Mutating a minibinder against a BPL/LPL catalytic domain-containing protein

The target is a BPL/LPL catalytic domain-containing protein, with this sequence: MFSKIKIIHIDKTRSTQDTVIDYLQNDYFPSLLLVAKIQTGGRGRKDDDWHSPLGGFWATLGISTSIFLENSQLALFHYFTALLITRVIKEEYNLTVQIKWPNDILFSNKKLGGILIDYITGSQKNYLLIGMGVNLNNSSSEMPENLKSITVSIKDILGKSIPLEDFARKICFYTDQYFAPIVESNLEKIMRLIQEYNQYSRIYRRKVLLDDSKKYLCKGINRKGLMQFEGSEKNLNLTIDDLTRVKKIISD

The starting minibinder has this sequence: MVRVELTLERVERDGRLYYRISNLRVTDPDGRVYELNQPIYLMPNGAIEVGRVRLRVYSEDRIEVEVD

Structure prediction before any mutation:
Amino acid sequence: MFSKIKIIHIDKTRSTQDTVIDYLQNDYFPSLLLVAKIQTGGRGRKDDDWHSPLGGFWATLGISTSIFLENSQLALFHYFTALLITRVIKEEYNLTVQIKWPNDILFSNKKLGGILIDYITGSQKNYLLIGMGVNLNNSSSEMPENLKSITVSIKDILGKSIPLEDFARKICFYTDQYFAPIVESNLEKIMRLIQEYNQYSRIYRRKVLLDDSKKYLCKGINRKGLMQFEGSEKNLNLTIDDLTRVKKIISD
Amino acid sequence: MVRVELTLERVERDGRLYYRISNLRVTDPDGRVYELNQPIYLMPNGAIEVGRVRLRVYSEDRIEVEVD
């Protein structure tokens, strides 16, 4: 499923998240990475816009399969995609990033990248669409004014331009390592990757304030893809859709 | 007894029709409860399989439920 990924480059599209479906339906590619130089309608979670100018990595890994993925597997794809991006950034640039649960990649508290996963079921095939946006050569100074102070790019950090093609190849190179355990239901490998994810997570083992105005200790994600919060009166397990329930980190 | 609770929204994305399923709660014949942690997009005649239950959406007004 993940061992021979075709990389397709296009100049411009509204969103790779939609365009990749055309490639999956019209050609026999069970998996492919569609990379666009520019997106004019890039999307974040909950219909947020994702600004996608020339220079960044704007891509969707599209997978067409007859296998139906379970809810816990879909949640793990979110987390392990963040980990995959983290691995490539560390291997290529010797940079350590943080993960803001559930799907933001940060450097120095500024957004470096984001993830959007769509699961689409059809009559004969299912489509897993793993959308990735990573700020590479699109410097924050060139972003719209409201984004300049809250985003960062690899070019901003390193002071030099980097090759987009190398980043795309490395994403594909590590894909099997991070995704195969999910579809194979390899519990040992899944738990190892969960432990790795938790070490990059901003809130792991930190006290947080939730929307009920109570304090919780974040225990990390579990094998079902739930973020665990331990409180004095009750424990909570939250899904990736519960992002807004975490109000702030309050310990030390 | 099988019980299905869901929110169904007809959406159009890039010229394609989808049904977006959210707030899905399925109780299968064994009494196990399954909840959808992430919205799923269905093409027309698409299906969702949760435990022993299969949901197929043909239109906003026509949803089939099957049990294995």
């Amino acid at each position: 499923m993940f061992s021979k990924i075709k990389i397709i480059h296009i100049d411009k599209t509204r969103s790779t998240q939609d365009t990749v479906i055309d490639y999956l339906q019209n050609d026999y590619f069970p998996s492919l990475l569609l990379v666009a130089k520019i997106q004019t309608g890039g999307r974040g979670r909950k219909d947020d816009d994702w600004h996608s100018p020339l220079g960044g990595f704007w891509a969707t890994l599209g997978i067409s399969t007859s296998i139906f993925l379970e809810n816990s597997q879909l949640a793990l794809f979110h987390y392990f995609t963040a980990l995959l991006i983290t691995r490539v950034i560390k291997e290529e640039y010797n940079l350590t990033v943080q993960i803001k649960w559930p799907n933001d990649i940060l450097f120095s508290n500024k957004k470096l990248g984001g993830i959007l996963i769509d699961y689409i079921t059809g009559s004969q095939k299912n489509y897993l669409l793993i959308g990735m946006g990573v700020n590479l050569n699109n410097s924050s100074s060139e972003m719209p004014e409201n984004l300049k102070s809250i985003t960062v790019s690899i070019k901003d950090i390193l002071g030099k331009s980097i090759p987009l093609e190398d980043f795309a190849r490395k994403i594909c190179f590590y894909t099997d390592q991070y995704f195969a355990p999910i579809v194979e239901s390899n519990l040992e490998k899944i738990m190892r990757l969960i432990q790795e994810y938790n070490q990059y997570s901003r809130i792991y083992r930190r006290k947080v304030l939730l929307d009920d105005s109570k304090k919780y200790l974040c225990k990390g994600i579990n094998r079902k893809g739930l973020m665990q919060f331990e409180g004095s009166e009750k424990n909570l397990n939250l899904t990736i859709d519960d992002l807004t329930r975490v109000k702030k980190i309050i310990s030390d | 007894m099988v019980r299905v609770e869901l929110t169904l929204e007809r959406v159009e994305r890039d010229g394609r029709l989808y049904y977006r399923i959210s707030n899905l709660r399925v109780t299968d014949p064994d009494g196990r409860v399954y909840e959808l942690n992430q919205p799923i997009y269905l093409m027309p005649n698409g299906a969702i399989e949760v435990g022993r239950v299969r949901l197929r959406v043909y239109s906003e007004d026509r949803i089939e439920v099957e049990v294995d």

All structures and effects on binding described here are predicted by computation, and none has been measured.

The first mutant changes binder Ile40 to Val, and predicted affinity increases. Both side chains rest against target Tyr119 from a binder strand. With the smaller valine, binder Ile48 also reaches Tyr119, and binder Asn37 gains a hydrogen bond to target Asn71. Removing a methyl group may let the neighbors settle closer. This mutant becomes the parent, the design on which further mutations are made.

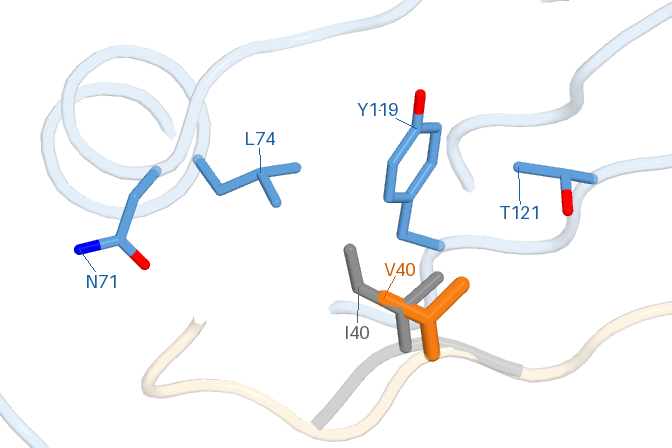
Ile40 to Val near target Asn71, Leu74, Tyr119 and Thr121, with the old side chain gray, the new one orange and target residues blue. Only one of the repeated predictions is pictured each time, with dashes for its possible hydrogen bonds; only those that persist from model to model count as bonds in the text.

Changing binder Asn45 to Gly lowers predicted affinity. The asparagine only grazes target Ser123, and glycine likewise grazes Gly122 and Ser123. The losses lie elsewhere: binder Gln38 gives up a hydrogen bond to the backbone of target Ile117, and binder Ile48 leaves target Tyr119. Asn45 may therefore help hold the binder's local shape. The parent stays.

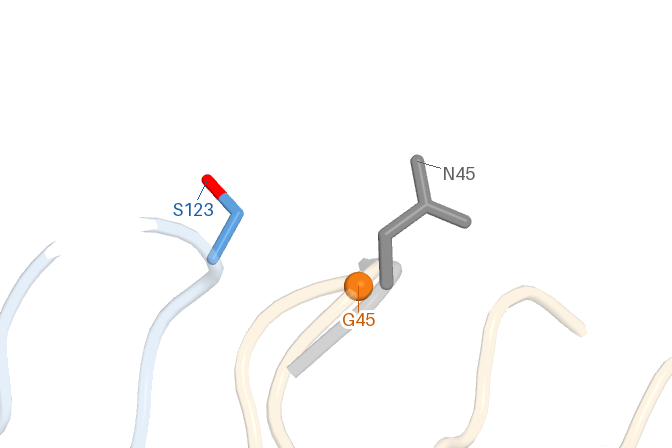
Asn45 to Gly beside target Ser123.

For Glu35 to Arg together with Gln38 to Phe, the predicted effect is negative. Binder position 35 goes from brushing target Asn71 to making no lasting contact. Phenylalanine cannot replace the hydrogen bond from Gln38 to the target Ile117 backbone, and it lies against target Arg14 in a different binding pose. Losing that polar anchor is a plausible cause, though the mutations are not separated. Neither is kept.

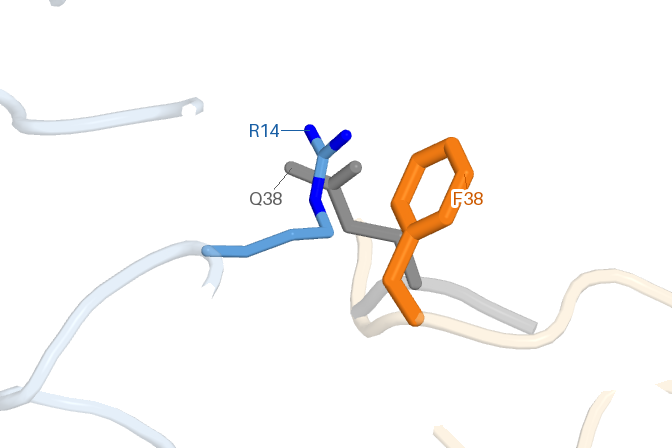
Gln38 to Phe near target Arg14, with the old binder laid onto the new pose.

The next mutant pairs Pro39 to Lys with Tyr41 to Phe, and predicted affinity is lower. Phe41 preserves the tyrosine's contact with target Ile120 and its backbone hydrogen bonds to target Tyr119 and Thr121. Lys39 loses the proline's light touch on Tyr119, while binder Asn37 and Gln38 lose their hydrogen bonds to target Asn71 and Ile117. Proline restricts the backbone, so replacing it may loosen this loop. The parent is unchanged.

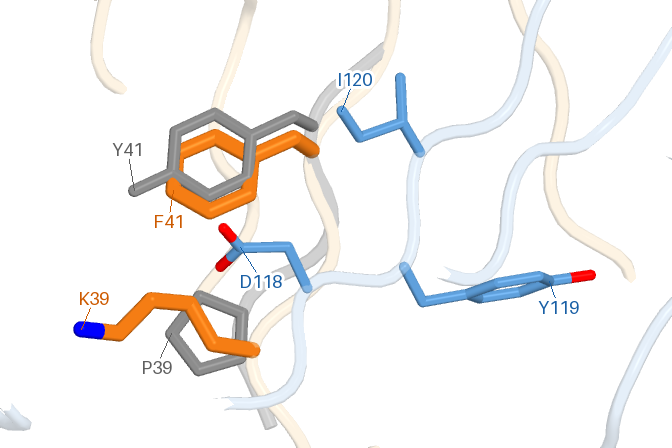
Tyr41 to Phe and Pro39 to Lys, with target Asp118, Tyr119 and Ile120.

With Asn45 to Val and Arg54 to Pro, predicted affinity falls sharply. The original residues only skim target Ser123 and Phe68, respectively, and the mutant cannot be placed reliably on the target, so contacts offer no explanation. Proline lacks the backbone NH used in strand pairing and could disrupt the binder's sheet, but Val45 may also contribute. Both are dropped.

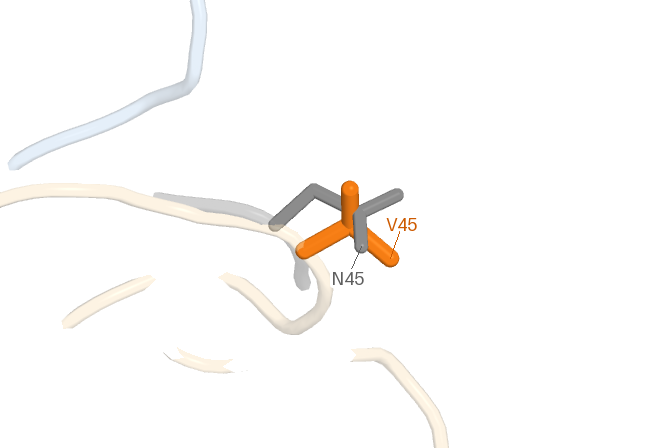
Asn45 to Val, with the mutant laid onto the parent's pose and no target residue close enough to draw.

Combining Glu35 to Lys and Glu49 to Gln decreases predicted affinity. Gln49 lies against target Phe68 as the glutamate does, and Lys35 gains a hydrogen bond from its backbone to target Asn71. However, binder Asn37 trades its existing hydrogen bonds with Asn71 for one to that residue's backbone, and binder Ile48 loses target Tyr119. The rearrangement appears to cost more than it returns, and the parent stays.

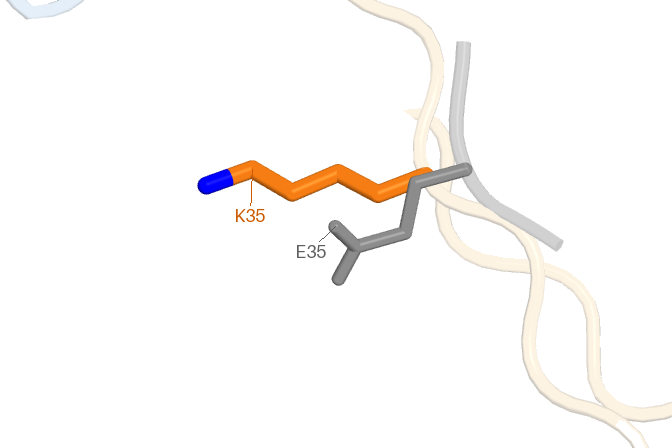
Glu35 to Lys, with no target residue near enough to show.

Tyr18 to Asp with Asn45 to Tyr has a large negative predicted effect. In the parent, binder Tyr18 covers target Ile120 and Asn45 sits lightly by target Ser123, whereas the mutant has no dependable pose. A small, charged aspartate is a poor partner for isoleucine, although the bulky Tyr45 could share the blame. Neither is carried forward.

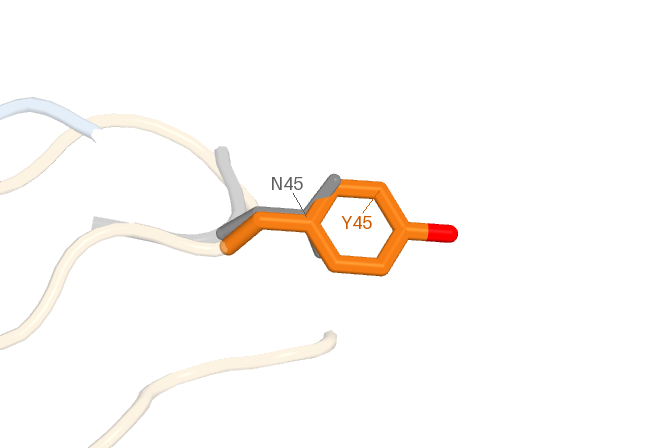
Asn45 to Tyr, with the mutant placed on the parent's pose and no target residue within drawing range.

When Glu35 to Asn accompanies Tyr41 to Ile, predicted affinity is much lower. Asn35 loses the glutamate's faint contact with target Asn71. Ile41 still meets target Ile120 and pairs with the target Thr121 backbone, but the pairing with target Tyr119 disappears, as do the hydrogen bonds from binder Asn37 and Gln38. Since phenylalanine preserves that pairing, an aromatic ring at 41 may help seat the strand. The parent stays.

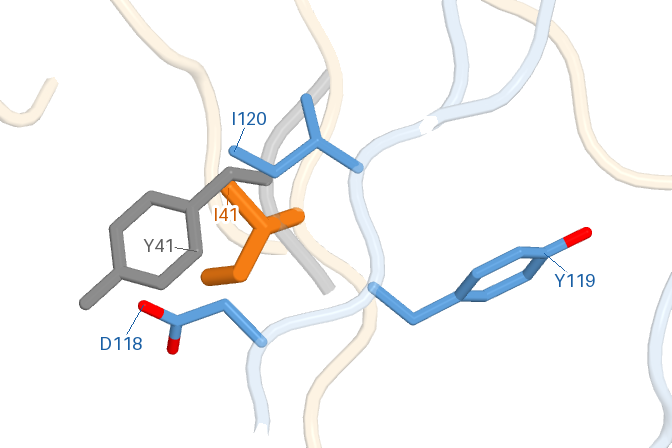
Tyr41 to Ile, with target Asp118, Tyr119 and Ile120.

Another mutant combines Leu36 to Tyr with Arg54 to Leu, and predicted affinity is higher. In this binder loop, leucine contacts only target Asn71. Tyrosine spreads across target Glu70, Asn71 and Leu74 and hydrogen bonds to the target Leu69 backbone, a good use of a broad ring with a polar tip. Binder Gln38 also gains contact with Leu74, although binder Ile48 loses target Tyr119. Position 54 stays at the fringe of target Phe68, so Tyr36 is the likelier contributor, but it is not tested alone. Both mutations enter the parent.

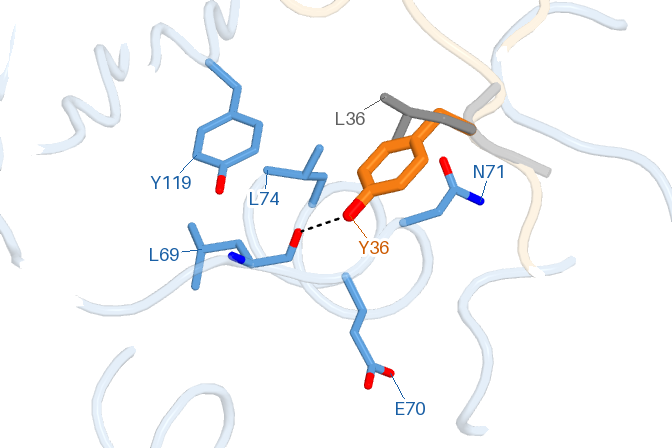
Leu36 to Tyr among target Leu69, Glu70, Asn71, Leu74 and Tyr119.

Mutating Tyr41 to Phe and Met43 to His greatly decreases predicted affinity. Phe41 again retains the tyrosine's contacts. In the adjoining loop, His43 keeps the methionine's backbone pairing with target Thr121 and its contacts with target Ile120 and Gly122, but no longer reaches target Tyr127. A flexible, nonpolar chain probably fits here better than a polar ring, though Phe41 may carry its own cost. Neither is kept.

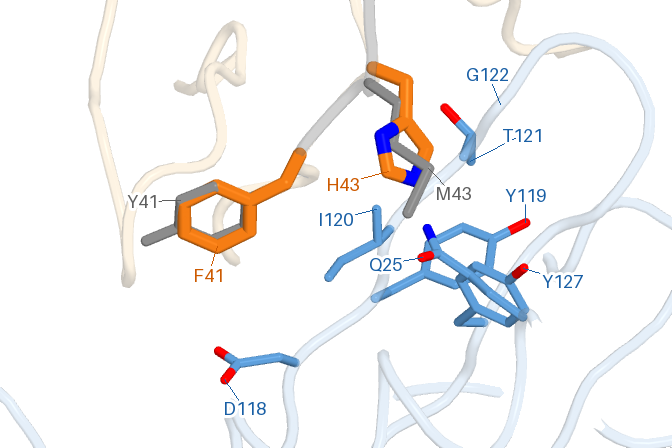
Met43 to His and Tyr41 to Phe, with target Gln25, Tyr127 and the stretch from Asp118 to Gly122.

The predicted effect of Tyr36 to Arg plus Asn37 to Leu is strongly negative. Arg36 hydrogen bonds to target Asn71 and the Leu69 backbone but gives up the ring's contact with target Glu70 and Leu74. Leu37 loses the asparagine's hold on target Asn71 and Thr239. Binder Gln38 and Val40 also lose contacts, and new ones, including those with target Phe68, apparently do not compensate. The parent stays.

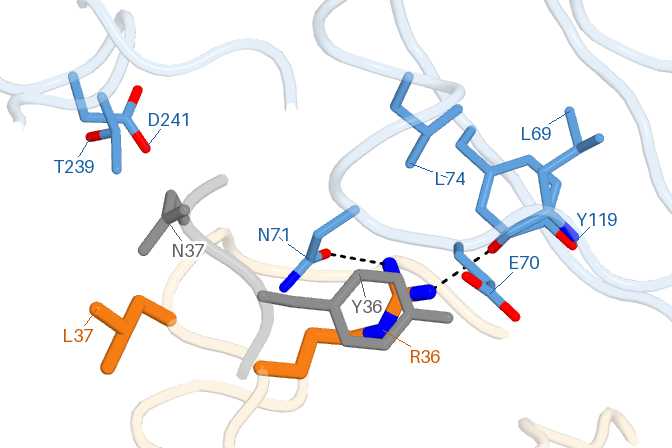
Tyr36 to Arg and Asn37 to Leu, with target Leu69, Glu70, Asn71, Leu74, Tyr119, Thr239 and Asp241.

Predicted affinity also drops steeply for Glu35 to Gln with Tyr36 to Gln. Position 35 remains marginal. Gln36 offers a hydrogen bond to target Asn71 in place of all the tyrosine's contacts, and binder Asn37, although unchanged, loses its grip on Asn71. This suggests that the ring also positions its neighbor. Both mutations are discarded.

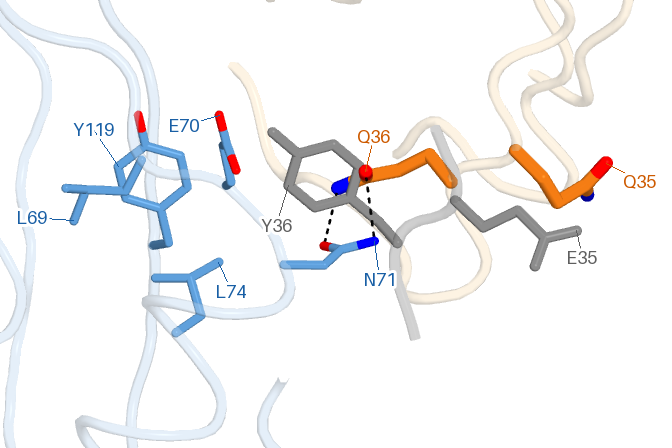
Tyr36 to Gln and Glu35 to Gln, with target Leu69, Glu70, Asn71, Leu74 and Tyr119.

Making Tyr36 to Leu and Asn37 to Leu gives far lower predicted affinity. Leu36 only brushes target Asn71, and Leu37 retains contact with target Thr239 alone. The pose shifts, and binder Gln38 parts from target Leu74 and Ile117. Leucine side chains cannot hydrogen bond, which probably leaves the loop poorly anchored. The parent is retained.

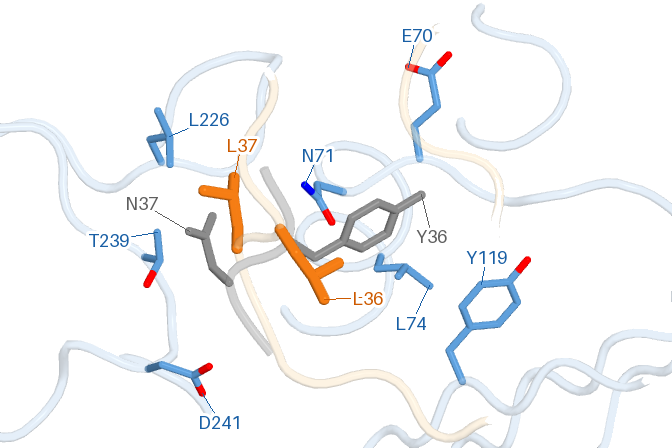
Asn37 to Leu and Tyr36 to Leu, with target Glu70, Asn71, Leu74, Tyr119, Leu226, Thr239 and Asp241.

With Glu35 to Leu and Asn37 to Thr, predicted affinity is essentially unchanged. Leu35 is as peripheral as the glutamate. Thr37 reproduces the asparagine's backbone and side-chain hydrogen bonds to target Asn71 and its contact with target Thr239, so another short polar residue seems able to serve. Without a gain, the parent stays.

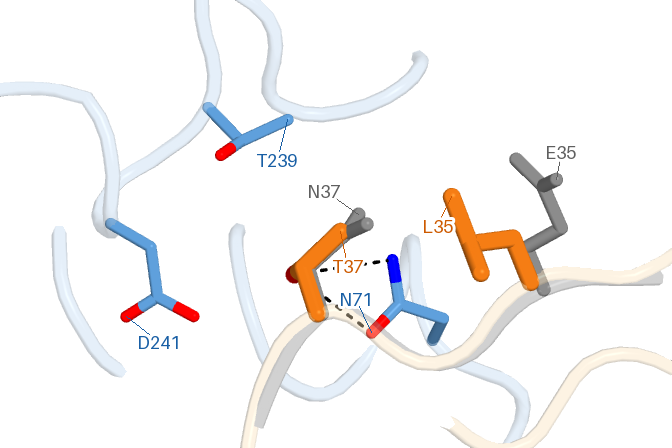
Asn37 to Thr and Glu35 to Leu, with target Asn71, Thr239 and Asp241.

Asn37 to Gln together with Leu54 to Ile decreases predicted affinity. Gln37 still touches target Asn71 and Thr239 and keeps the backbone hydrogen bond, but its side chain no longer bonds to Asn71, perhaps because it is a carbon too long. Ile54 loses the slight contact with target Phe68, and binder Gln38 leaves target Leu74. Neither mutation is kept.

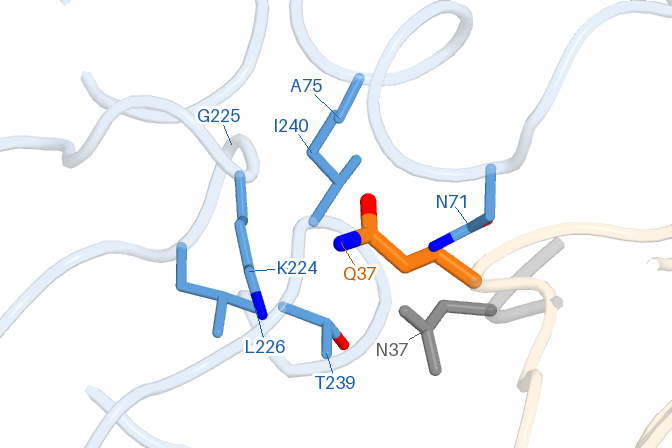
Asn37 to Gln, with target Asn71, Ala75, Lys224, Gly225, Leu226, Thr239 and Ile240.

For Glu49 to Arg and Val50 to Met, the predicted effect is positive. On this binder strand, Arg49 lies against target Phe68 as the glutamate does, and neither residue at 50 makes lasting contact with the target. Binder Gln38 gains a hydrogen bond to target His78. Arginine can interact favorably with an aromatic ring, and methionine might adjust the binder's own packing, but the contacts do not say which matters. Both join the parent.

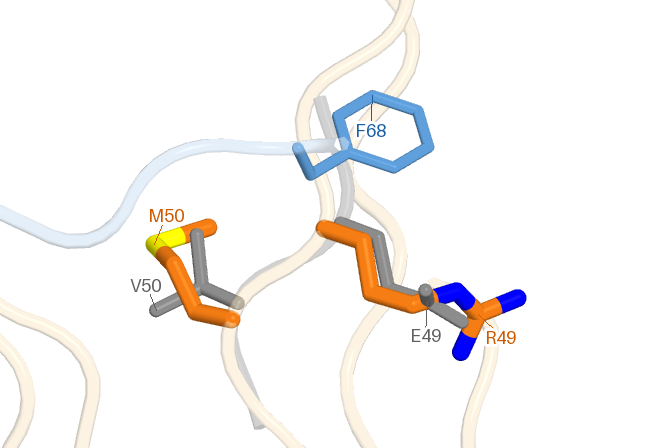
Glu49 to Arg and Val50 to Met, with target Phe68.

Changing Asp14 to Asn and Asn37 to Pro lowers predicted affinity. Asn14 touches target Asp18 as before, now without a like charge. Pro37 stays against target Asn71 and Thr239 but loses the hydrogen bonds to Asn71, as expected without a polar side chain or backbone NH. Binder Gln38 shifts from target Ile117 to Asn71, and binder Tyr36 gains target Phe68 while Arg49 loses it. The parent stays.

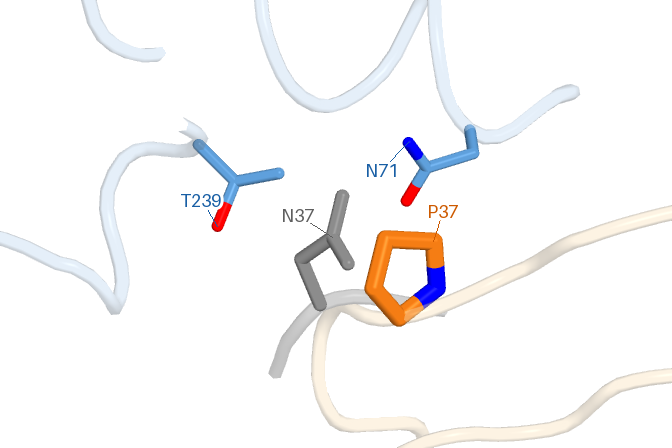
Asn37 to Pro, with target Asn71 and Thr239.

The best design overall carries Leu36 to Tyr, Ile40 to Val, Glu49 to Arg, Val50 to Met and Arg54 to Leu. Its modelled interface is confident, and its predicted affinity is much higher than at the start. Its sequence is: MVRVELTLERVERDGRLYYRISNLRVTDPDGRVYEYNQPVYLMPNGAIRMGRVLLRVYSEDRIEVEVD

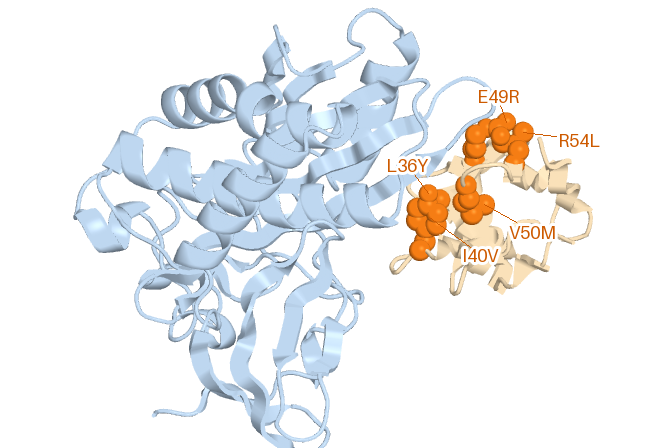
The final complex, with the target pale blue, the binder pale orange and side chains that differ from the start as orange spheres.

Against this target, the predictions favor a binder strand paired with target Tyr119 and Thr121, with valine at binder position 40, tyrosine at 41 and a flexible nonpolar methionine at 43 reaching target Tyr127. They also favor a loop anchored around target Asn71, with tyrosine at 36, a short hydrogen-bonding asparagine or threonine at 37, and glutamine at 38 bonding to target His78 and the Ile117 backbone. At the edges, binder Tyr18 covers target Ile120 and Arg49 meets target Phe68. Binder Arg13 forms salt bridges with target Asp18 and Asp118, and binder Arg16 with target Asp22, although neither arginine is varied.

The predictions disfavor replacing binder Asn45, Pro39 or Tyr18, removing the ring at 36 or 41, putting histidine at 43 or phenylalanine at 38, placing a nonpolar or longer residue at 37, and introducing proline at strand position 54. Apart from Asn45 to Gly, these warnings rest on paired mutations, so the blame on any single residue remains an inference.